What a small helical binder needs to hold an AlpA family regulator

The target is an AlpA family transcriptional regulator from Escherichia; the sequence shown may be one domain of it.

Target sequence: MQLLNQGKRLIRLPEVMLLTGRCRASIYKDINANVFPKPIKTGPRSVAWVEGEISDWIDNKIKERKV

Starting design, the first template: EKKRKAEERIDELFAILWLIPQEAKELFPDDDSDELEEIEEIFFDVAERLEKRLKAAEDSAEAKAIAKELRAARKKMLRKLRRLRRRKKKKQ

Folding the sequences together gives this model.
Amino acid sequence: MQLLNQGKRLIRLPEVMLLTGRCRASIYKDINANVFPKPIKTGPRSVAWVEGEISDWIDNKIKERKV
Amino acid sequence: EKKRKAEERIDELFAILWLIPQEAKELFPDDDSDELEEIEEIFFDVAERLEKRLKAAEDSAEAKAIAKELRAARKKMLRKLRRLRRRKKKKQ
């Protein structure tokens, strides 16, 4: 039996943009508005996102579907 | 390729610029001043203006020009942050 939390993978901004279809400016703006997952600082010049949190955000958008 | 590398640098700069006010908020958690808001506005204003150019960029030279503008914004943001730190030091 495996107990690994596979939603803990870290992904970088290009993957986040690809998965969500959002541009850099919109992603950072929405983080400040508390409507997009906040990244983790991975170094003095780098951030990354928890893949599972991006997936959850997408799932919520599917549930909130607007025409 | 050279365009892909330039885009990685731009992504790095976006992270750097976004982190400046976030780390300032950690240092001064009670600060509700206009100065911190002005620092954030520099980032979001430049990010929005340059994002359309970045989407339209066809070569690495334009992407490098965009990165140069982001570095200039970084300098402006850090200058304002230094003023905020000096003000808080005098008040404390």

Every structure and every binding outcome described here is computed, not measured in a laboratory.

In the template's first helix, Ala15 rests against target Val47 and Ile16 against target Arg45. Trp18 lies against target Tyr28, Ile31 and Pro39 and hydrogen-bonds to target Asn32. Tighter or looser binding after A15G + I16A + W18Y?

Prediction: Looser. Gly15 makes only light contact with target Tyr28, Arg45 and Val47. Ala16 still rests on Arg45, and Tyr18 keeps its three packing partners but not the hydrogen bond. Leu19 now also reaches Arg45, while binder Arg74 comes close to that same positive charge. Glycine has no side chain to press on Val47, which may be part of the cost. The template stays as it was.

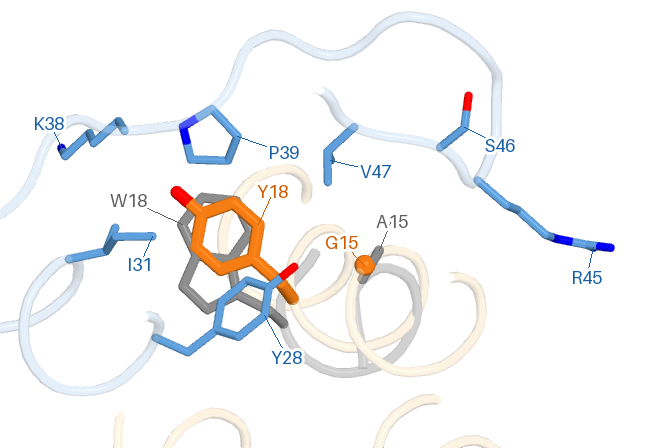
Close-up of W18Y and A15G near target Tyr28, Ile31, Pro39 and Val47, with the old side chains gray, the new ones orange and the target's residues blue. The close-ups each come from a single predicted structure, whose polar contacts are dashed; the text counts only contacts that most of the models share.

Phe14 in helix 1 packs against target Arg24 and Tyr28, and Glu23 forms a salt bridge with target Lys41. In helix 2, Leu54 leans on Arg24 and Ala47 lightly meets target Ala25. Does the binder bind the target better with F14D + E23T + A47N + L54M?

Prediction: No, much worse. The variant has no reliably placed complex, so its new contacts cannot be read. A likely factor is Asp14, which puts a small charged group where a large aromatic ring had packed against Tyr28. The template is unchanged.

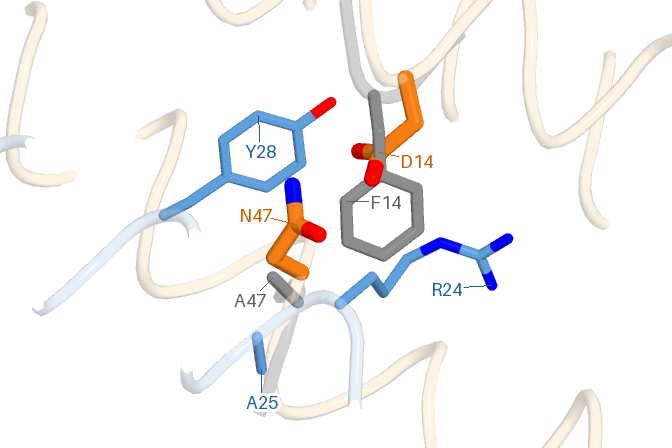
Close-up of F14D and A47N near target Arg24, Ala25 and Tyr28.

Asp11 packs on target Leu13 and forms a salt bridge with target Arg24. Trp18 makes the contacts described above, and Glu40 in helix 2 hydrogen-bonds to target Asn32. What is the net effect on binding when the template is altered to give the D11N + W18Y + E40L variant?

Prediction: A large net loss in binding. The modelled pose is too uncertain to say what the new residues touch. Leucine's side chain cannot hydrogen-bond to Asn32 as Glu40 did, which may contribute, but the three mutations are not separated here. None is carried forward.

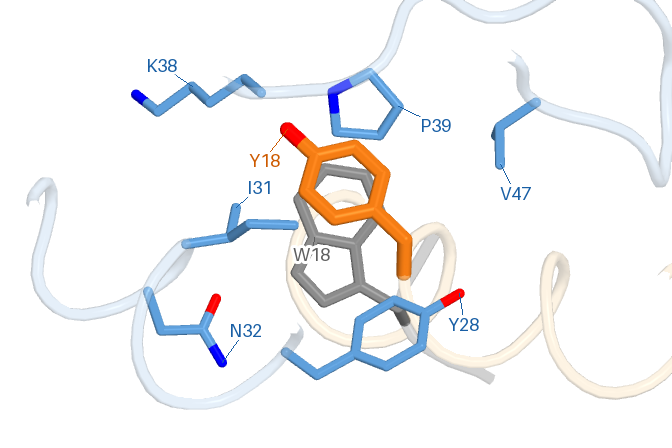
Close-up of W18Y near target Tyr28, Ile31, Asn32 and Pro39.

This variant changes Phe14, packed on target Arg24 and Tyr28; Glu23, paired with target Lys41; Lys25, lightly in contact with target Asn32; and Phe44, which packs on target Tyr28, Lys29 and Asn32. Does the F14Q + E23Q + K25R + F44Y variant retain less affinity for the target than the template?

Prediction: Yes, it retains far less. No dependable arrangement emerges from which to list contacts. Gln14 is polar and lacks an aromatic ring, so it probably suits the face of Tyr28 less well than phenylalanine. The same template goes on.

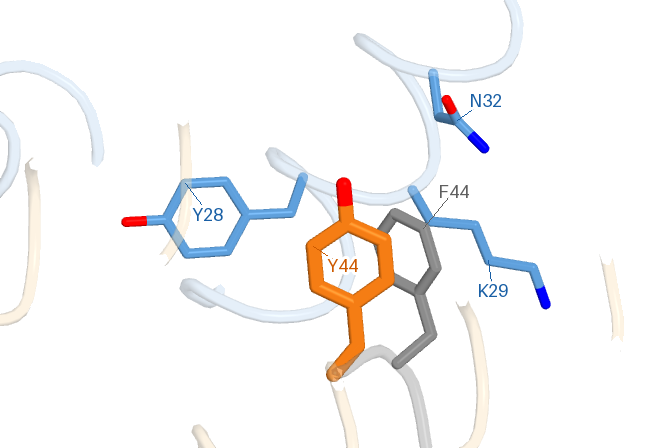
Close-up of F44Y near target Tyr28, Lys29 and Asn32.

Asp11 pairs with target Arg24 and packs on Leu13, Ala15 rests on target Val47, Gln22 hydrogen-bonds to target Asn32, and Phe44 packs on target Tyr28, Lys29 and Asn32. True or false: the D11N + A15G + Q22N + F44N variant would outperform the template in binding the target.

Prediction: False, it would underperform by a wide margin. Asn11 keeps Leu13 and hydrogen-bonds to Arg24. Gly15 has only slight contact with Tyr28 and Val47, Asn22 grazes target Lys38, and Asn44 hydrogen-bonds to Asn32. Lys25 gains a hydrogen bond to the backbone of Asn32 and Glu51 packs on target Ala25, but Glu23 loses its salt bridge with Lys41. Replacing the broad ring of Phe44 with a small polar group probably costs packing. The template stands.

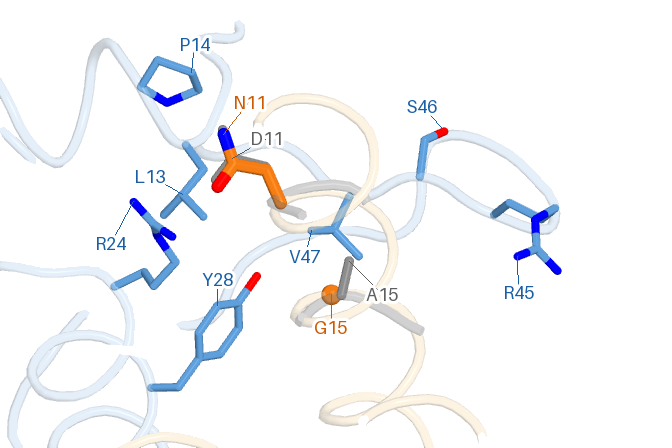
Close-up of D11N and A15G near target Leu13, Arg24, Tyr28 and Val47.

Ile10 lightly touches target Arg24, where Asp11 forms its salt bridge. Leu19 packs on target Lys41 and Val47, and Glu40 hydrogen-bonds to target Asn32. Tighter or looser binding after I10V + D11E + L19K + E40S?

Prediction: Much looser. The computed complex is not settled enough to show new contacts. Lys19 would bring a positive charge towards Lys41, also positive, and lose a greasy partner for Val47; that is a plausible reason, though not an isolated one. Nothing is carried forward.

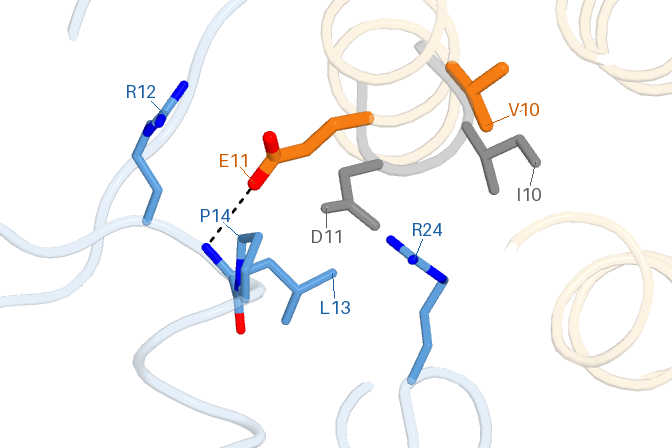
Close-up of D11E and I10V near target Leu13, Pro14 and Arg24.

Ile10 sits lightly by target Arg24, Leu54 packs on that same arginine, and Glu40 hydrogen-bonds to target Asn32. Does the binder bind the target better with I10L + E40K + L54K?

Prediction: No, far worse. Again the model gives no trustworthy placement, leaving the new contacts unknown. Lys54 would set a positive charge near the positive Arg24, so repulsion may play a part. The template remains the same.

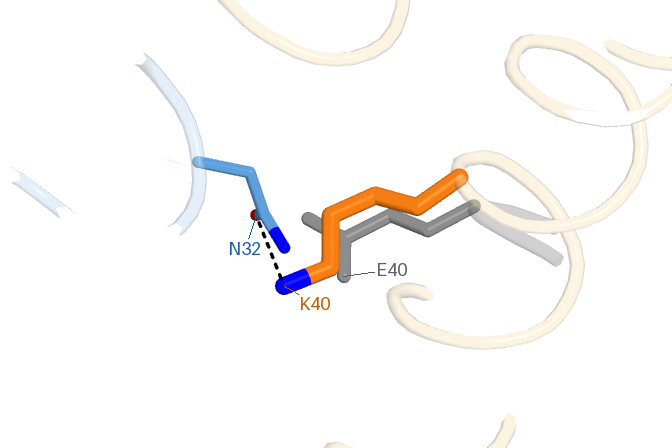
Close-up of E40K near target Asn32.

Three neighbouring helix 1 residues change: Ala15, resting on target Val47; Ile16, resting on target Arg45; and Trp18, packed among target Tyr28, Ile31 and Pro39 with a hydrogen bond to Asn32. What is the net effect on binding when the template is altered to give the A15W + I16F + W18I variant?

Prediction: A large net loss in binding. Where the new side chains would settle is unclear. Trp15 is far bulkier than alanine, so crowding near Val47 is a reasonable suspicion, but the other two mutations may matter as much. All three are left behind.

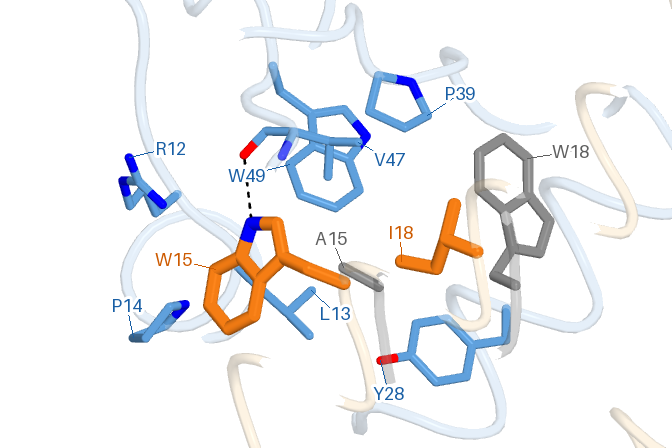
Close-up of W18I and A15W near target Tyr28, Pro39 and Val47.

Asp11 and Glu51 each form a salt bridge with target Arg24; Asp11 also packs on target Leu13, and Glu51 on target Cys23. Phe14 packs on Arg24 and Tyr28, and Trp18 keeps its contacts from before. Does the D11W + F14L + W18H + E51W variant retain less affinity for the target than the template?

Prediction: Yes, it retains far less. The pose cannot be trusted, so no replacement contacts can be named. The variant removes both acidic partners of Arg24 at once, which probably leaves that positive charge poorly matched. The template does not change.

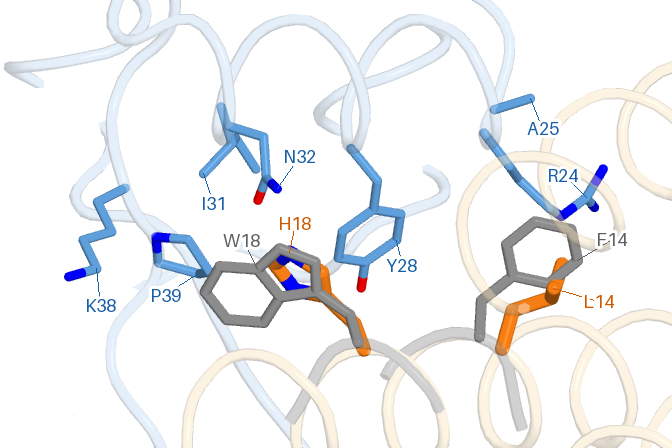
Close-up of W18H and F14L, laid onto the earlier design's pose, near target Arg24, Tyr28, Ile31 and Pro39.

Asp11 pairs with target Arg24 and packs on Leu13. Trp18 lies on target Tyr28, Ile31 and Pro39 and hydrogen-bonds to Asn32. Pro21, also in helix 1, has no steady contact with the target. True or false: the D11N + W18Y + P21V variant would outperform the template in binding the target.

Prediction: True, it would outperform it. Asn11 packs on Leu13 and Arg24 and hydrogen-bonds to Arg24, while Tyr18 retains the three packing contacts without the hydrogen bond. Val21 still has no steady partner. Lys25 gains a hydrogen bond to Asn32 and Glu51 packs on target Ala25, but Glu23 loses its salt bridge with Lys41 and Arg74 comes near Arg45. Valine generally fits within a helix better than proline, so a steadier helix 1 may help. All three mutations enter the template.

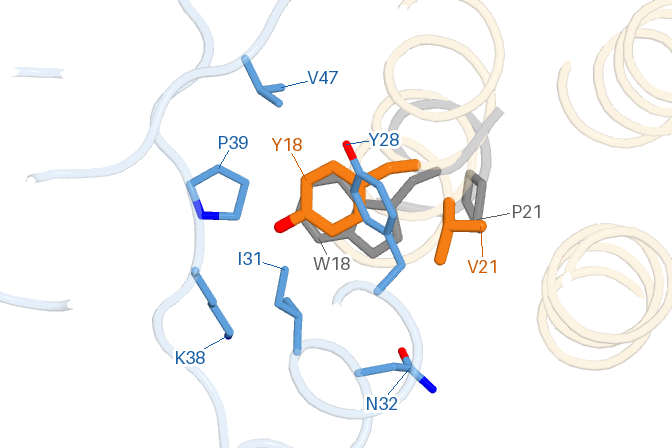
Close-up of W18Y and P21V near target Tyr28, Ile31, Asn32 and Pro39.

In the updated template, Glu12 packs on target Arg45 and forms a salt bridge with it. Phe14 packs on target Arg24 and Tyr28, Ala47 packs on target Ala25, and Arg9 has no steady contact. Tighter or looser binding after R9Y + E12A + F14M + A47P?

Prediction: Looser. Met14 and Pro47 keep the packing partners of the residues they replace, and Tyr9 finds no steady one. Ala12 only lightly meets Arg45. Alanine carries no charge, so the lost salt bridge is one likely cost. The template holds.

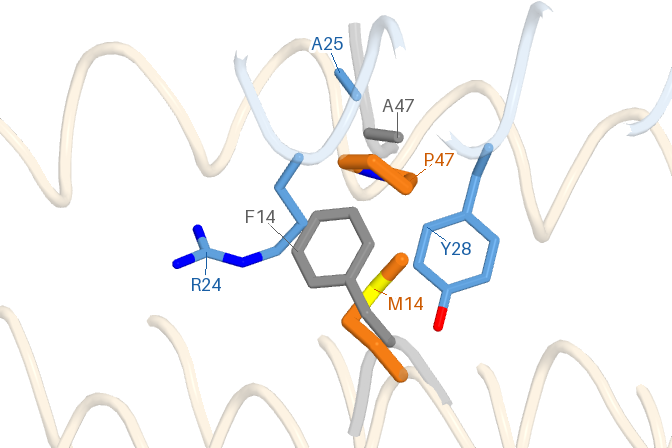
Close-up of F14M and A47P near target Arg24, Ala25 and Tyr28.

Ile16 packs on target Arg45 and Glu7 lightly touches target Arg24. Lys3, early in helix 1, and Asp34, near the start of helix 2, have no steady target contact. Does the binder bind the target better with K3M + E7V + I16A + D34P?

Prediction: Yes, better. Ala16 still packs on Arg45, Val7 stays lightly beside Arg24, and Met3 and Pro34 remain without steady contacts. Glu12 loses its packing on Arg45, while the side chain of Glu51 gains a hydrogen bond to the backbone of Ala25. That added bond may help, but the contacts do not show which mutation matters. All four join the template.

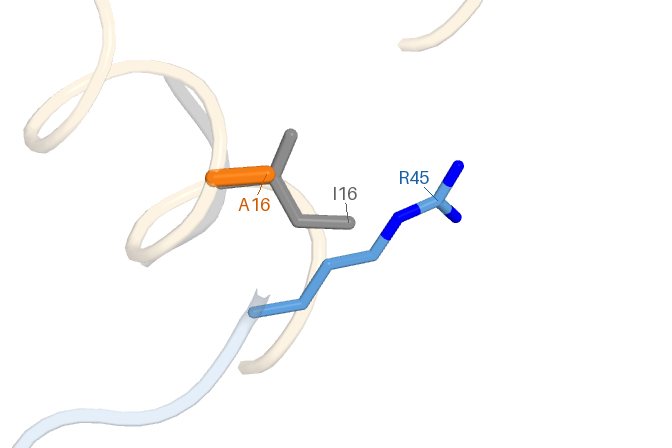
Close-up of I16A near target Arg45.

Asn11 packs on target Leu13 and hydrogen-bonds to target Arg24, Val21 lightly touches target Asn32, and Glu40 hydrogen-bonds to Asn32. Glu51 packs on target Cys23 and Ala25, forms a salt bridge with Arg24, and hydrogen-bonds to the backbone of Ala25. What is the net effect on binding when the template is altered to give the N11H + V21A + E40I + E51I variant?

Prediction: A large net loss in binding. The variant's arrangement is too doubtful for contacts to be assigned. Ile51 cannot supply the negative charge that Glu51 offers Arg24, a probable contributor. The template is kept.

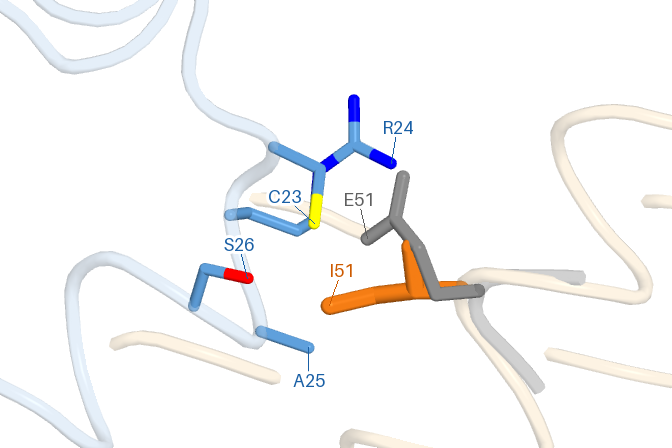
Close-up of E51I, laid onto the earlier design's pose, near target Cys23, Arg24 and Ala25.

Glu12 now only grazes target Arg45, Ala15 packs on target Ser46 and Val47, and Leu54 lightly touches target Arg24. Does the E12G + A15G + L54T variant retain less affinity for the target than the template?

Prediction: Yes, it retains far less. Gly12 stays lightly near Arg45, Gly15 makes faint contact with Tyr28, Arg45 and Val47, and Thr54 packs on Arg24. These modest changes do not fully explain so large a drop; two glycines may make helix 1 more flexible. None of the three is kept.

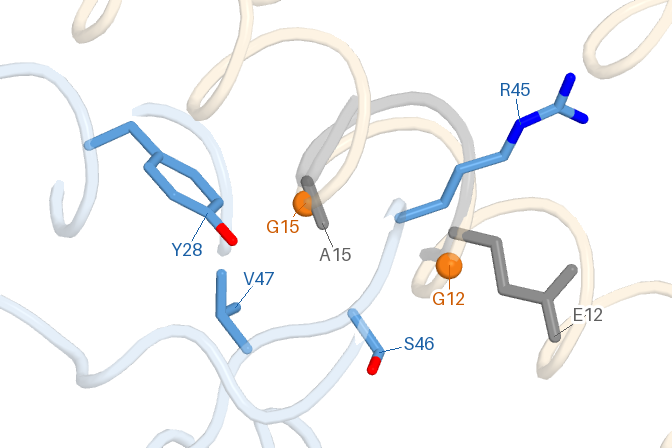
Close-up of A15G and E12G near target Tyr28, Arg45, Ser46 and Val47.

Ala15 packs on target Ser46 and Val47, while Pro29, in the loop between helices 1 and 2, and Lys52 in helix 2 have no steady target contact. True or false: the A15G + P29G + K52R variant would outperform the template in binding the target.

Prediction: False, it would underperform. Gly15 touches Tyr28, Arg45 and Val47 only lightly, and Gly29 and Arg52 still meet nothing steadily. The lost methyl group at position 15 is the clearest change at the interface, though a looser loop cannot be excluded. The template is unaltered.

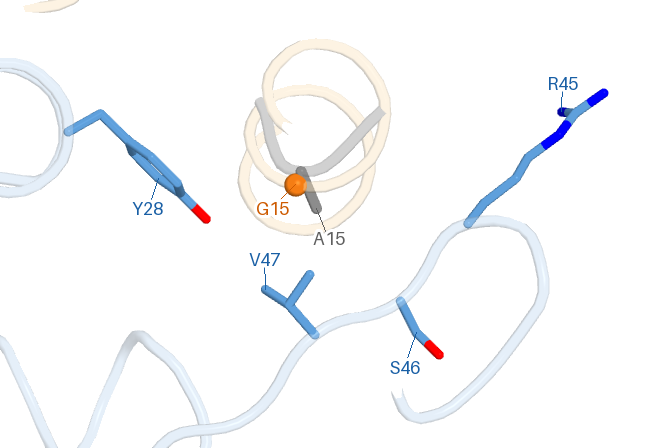
Close-up of A15G near target Tyr28, Arg45, Ser46 and Val47.

Tyr18 packs on target Tyr28, Ile31 and Pro39, and Leu19 on target Lys41 and Val47. Glu12 lightly meets target Arg45, as Glu48 in helix 2 does target Ala25. Tighter or looser binding after E12P + Y18D + L19F + E48K?

Prediction: Much looser. With no firm pose, the new contacts stay unknown. Asp18 would place a charge among largely nonpolar neighbours and give up an aromatic ring, a likely penalty. The template carries on unchanged.

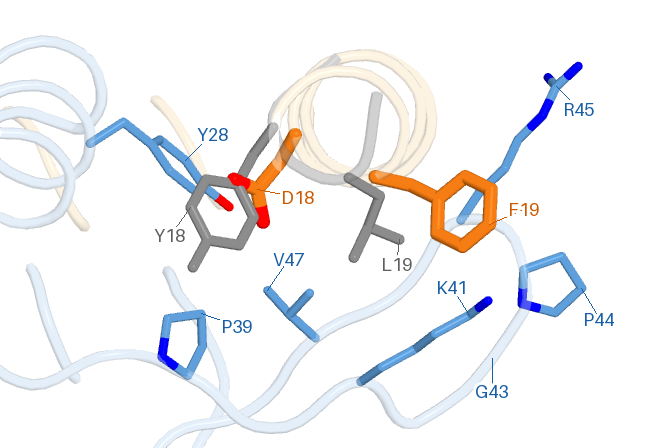
Close-up of Y18D and L19F, laid onto the earlier design's pose, near target Tyr28, Pro39, Lys41 and Val47.

Glu12 grazes target Arg45, Ala15 packs on target Ser46 and Val47, Leu54 lightly touches target Arg24, and Arg74 in helix 3 sits near the like-charged Arg45. Does the binder bind the target better with E12S + A15V + L54H + R74K?

Prediction: No, much worse. The new residues cannot be placed with confidence. Val15 is larger than alanine and may crowd its spot, while Lys74 keeps the positive charge and so offers no obvious relief near Arg45. The template stays.

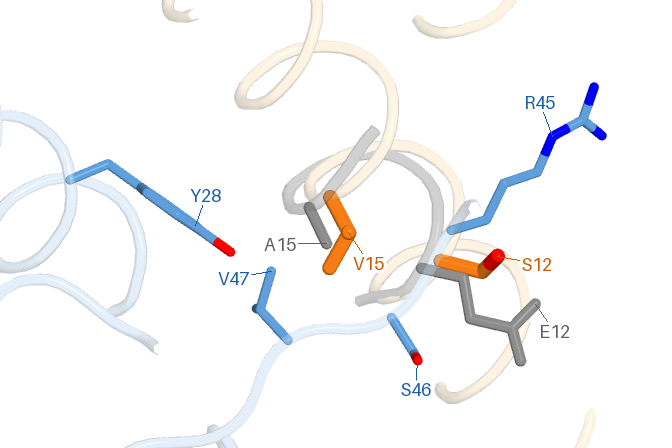
Close-up of A15V and E12S near target Tyr28, Arg45, Ser46 and Val47.

The best design overall is therefore the template carrying D11N + W18Y + P21V + K3M + E7V + I16A + D34P, predicted to bind far better than the starting design.

Final design: EKMRKAVERINELFAALYLIVQEAKELFPDDDSPELEEIEEIFFDVAERLEKRLKAAEDSAEAKAIAKELRAARKKMLRKLRRLRRRKKKKQ

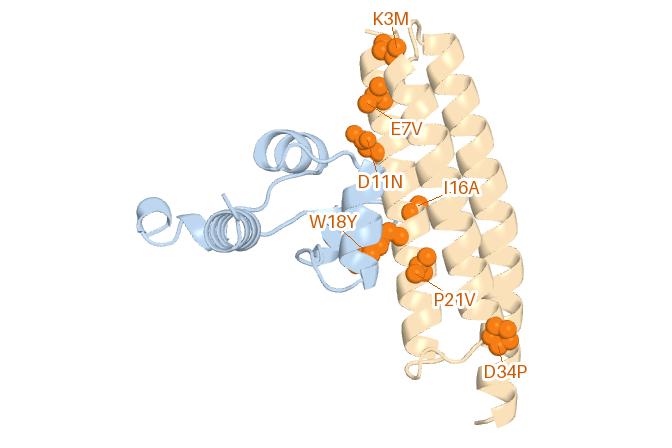
The whole final complex, with the target pale blue, the binder pale orange and the side chains that differ from the start shown as orange spheres.

What does this target want from a binder? The predictions favor two helices sharing the work. In helix 1, position 18 favors an aromatic residue against target Tyr28, Ile31 and Pro39: tyrosine appears in the best design, whereas isoleucine, histidine and aspartate appear only in losing combinations. Phe14 serves Arg24, Ala25 and Tyr28, and Leu19 serves Lys41 and Val47; no substitute at either position is in a winning variant. Position 15 favors alanine. Glycine loses in every combination tried, including one where its companions touch nothing steadily, and valine and tryptophan also fail in company. Position 16 tolerates alanine against Arg45, and Asn11 can serve Leu13 and Arg24 without a charge.

In helix 2, the predictions favor keeping Glu51 for Arg24 and Ala25, Glu40 for Asn32, and Phe44 for Tyr28, Lys29 and Asn32. Phe43 also packs on Tyr28, but no variant tests it. Ala47 fits beside Ala25.

It seems wise to avoid added positive charge near Arg24, Lys41 or Arg45, polar replacements for the packed aromatics, and glycine or bulk at position 15. Most of these lessons come from mutations made together, so each remains a computed tendency rather than a proven rule.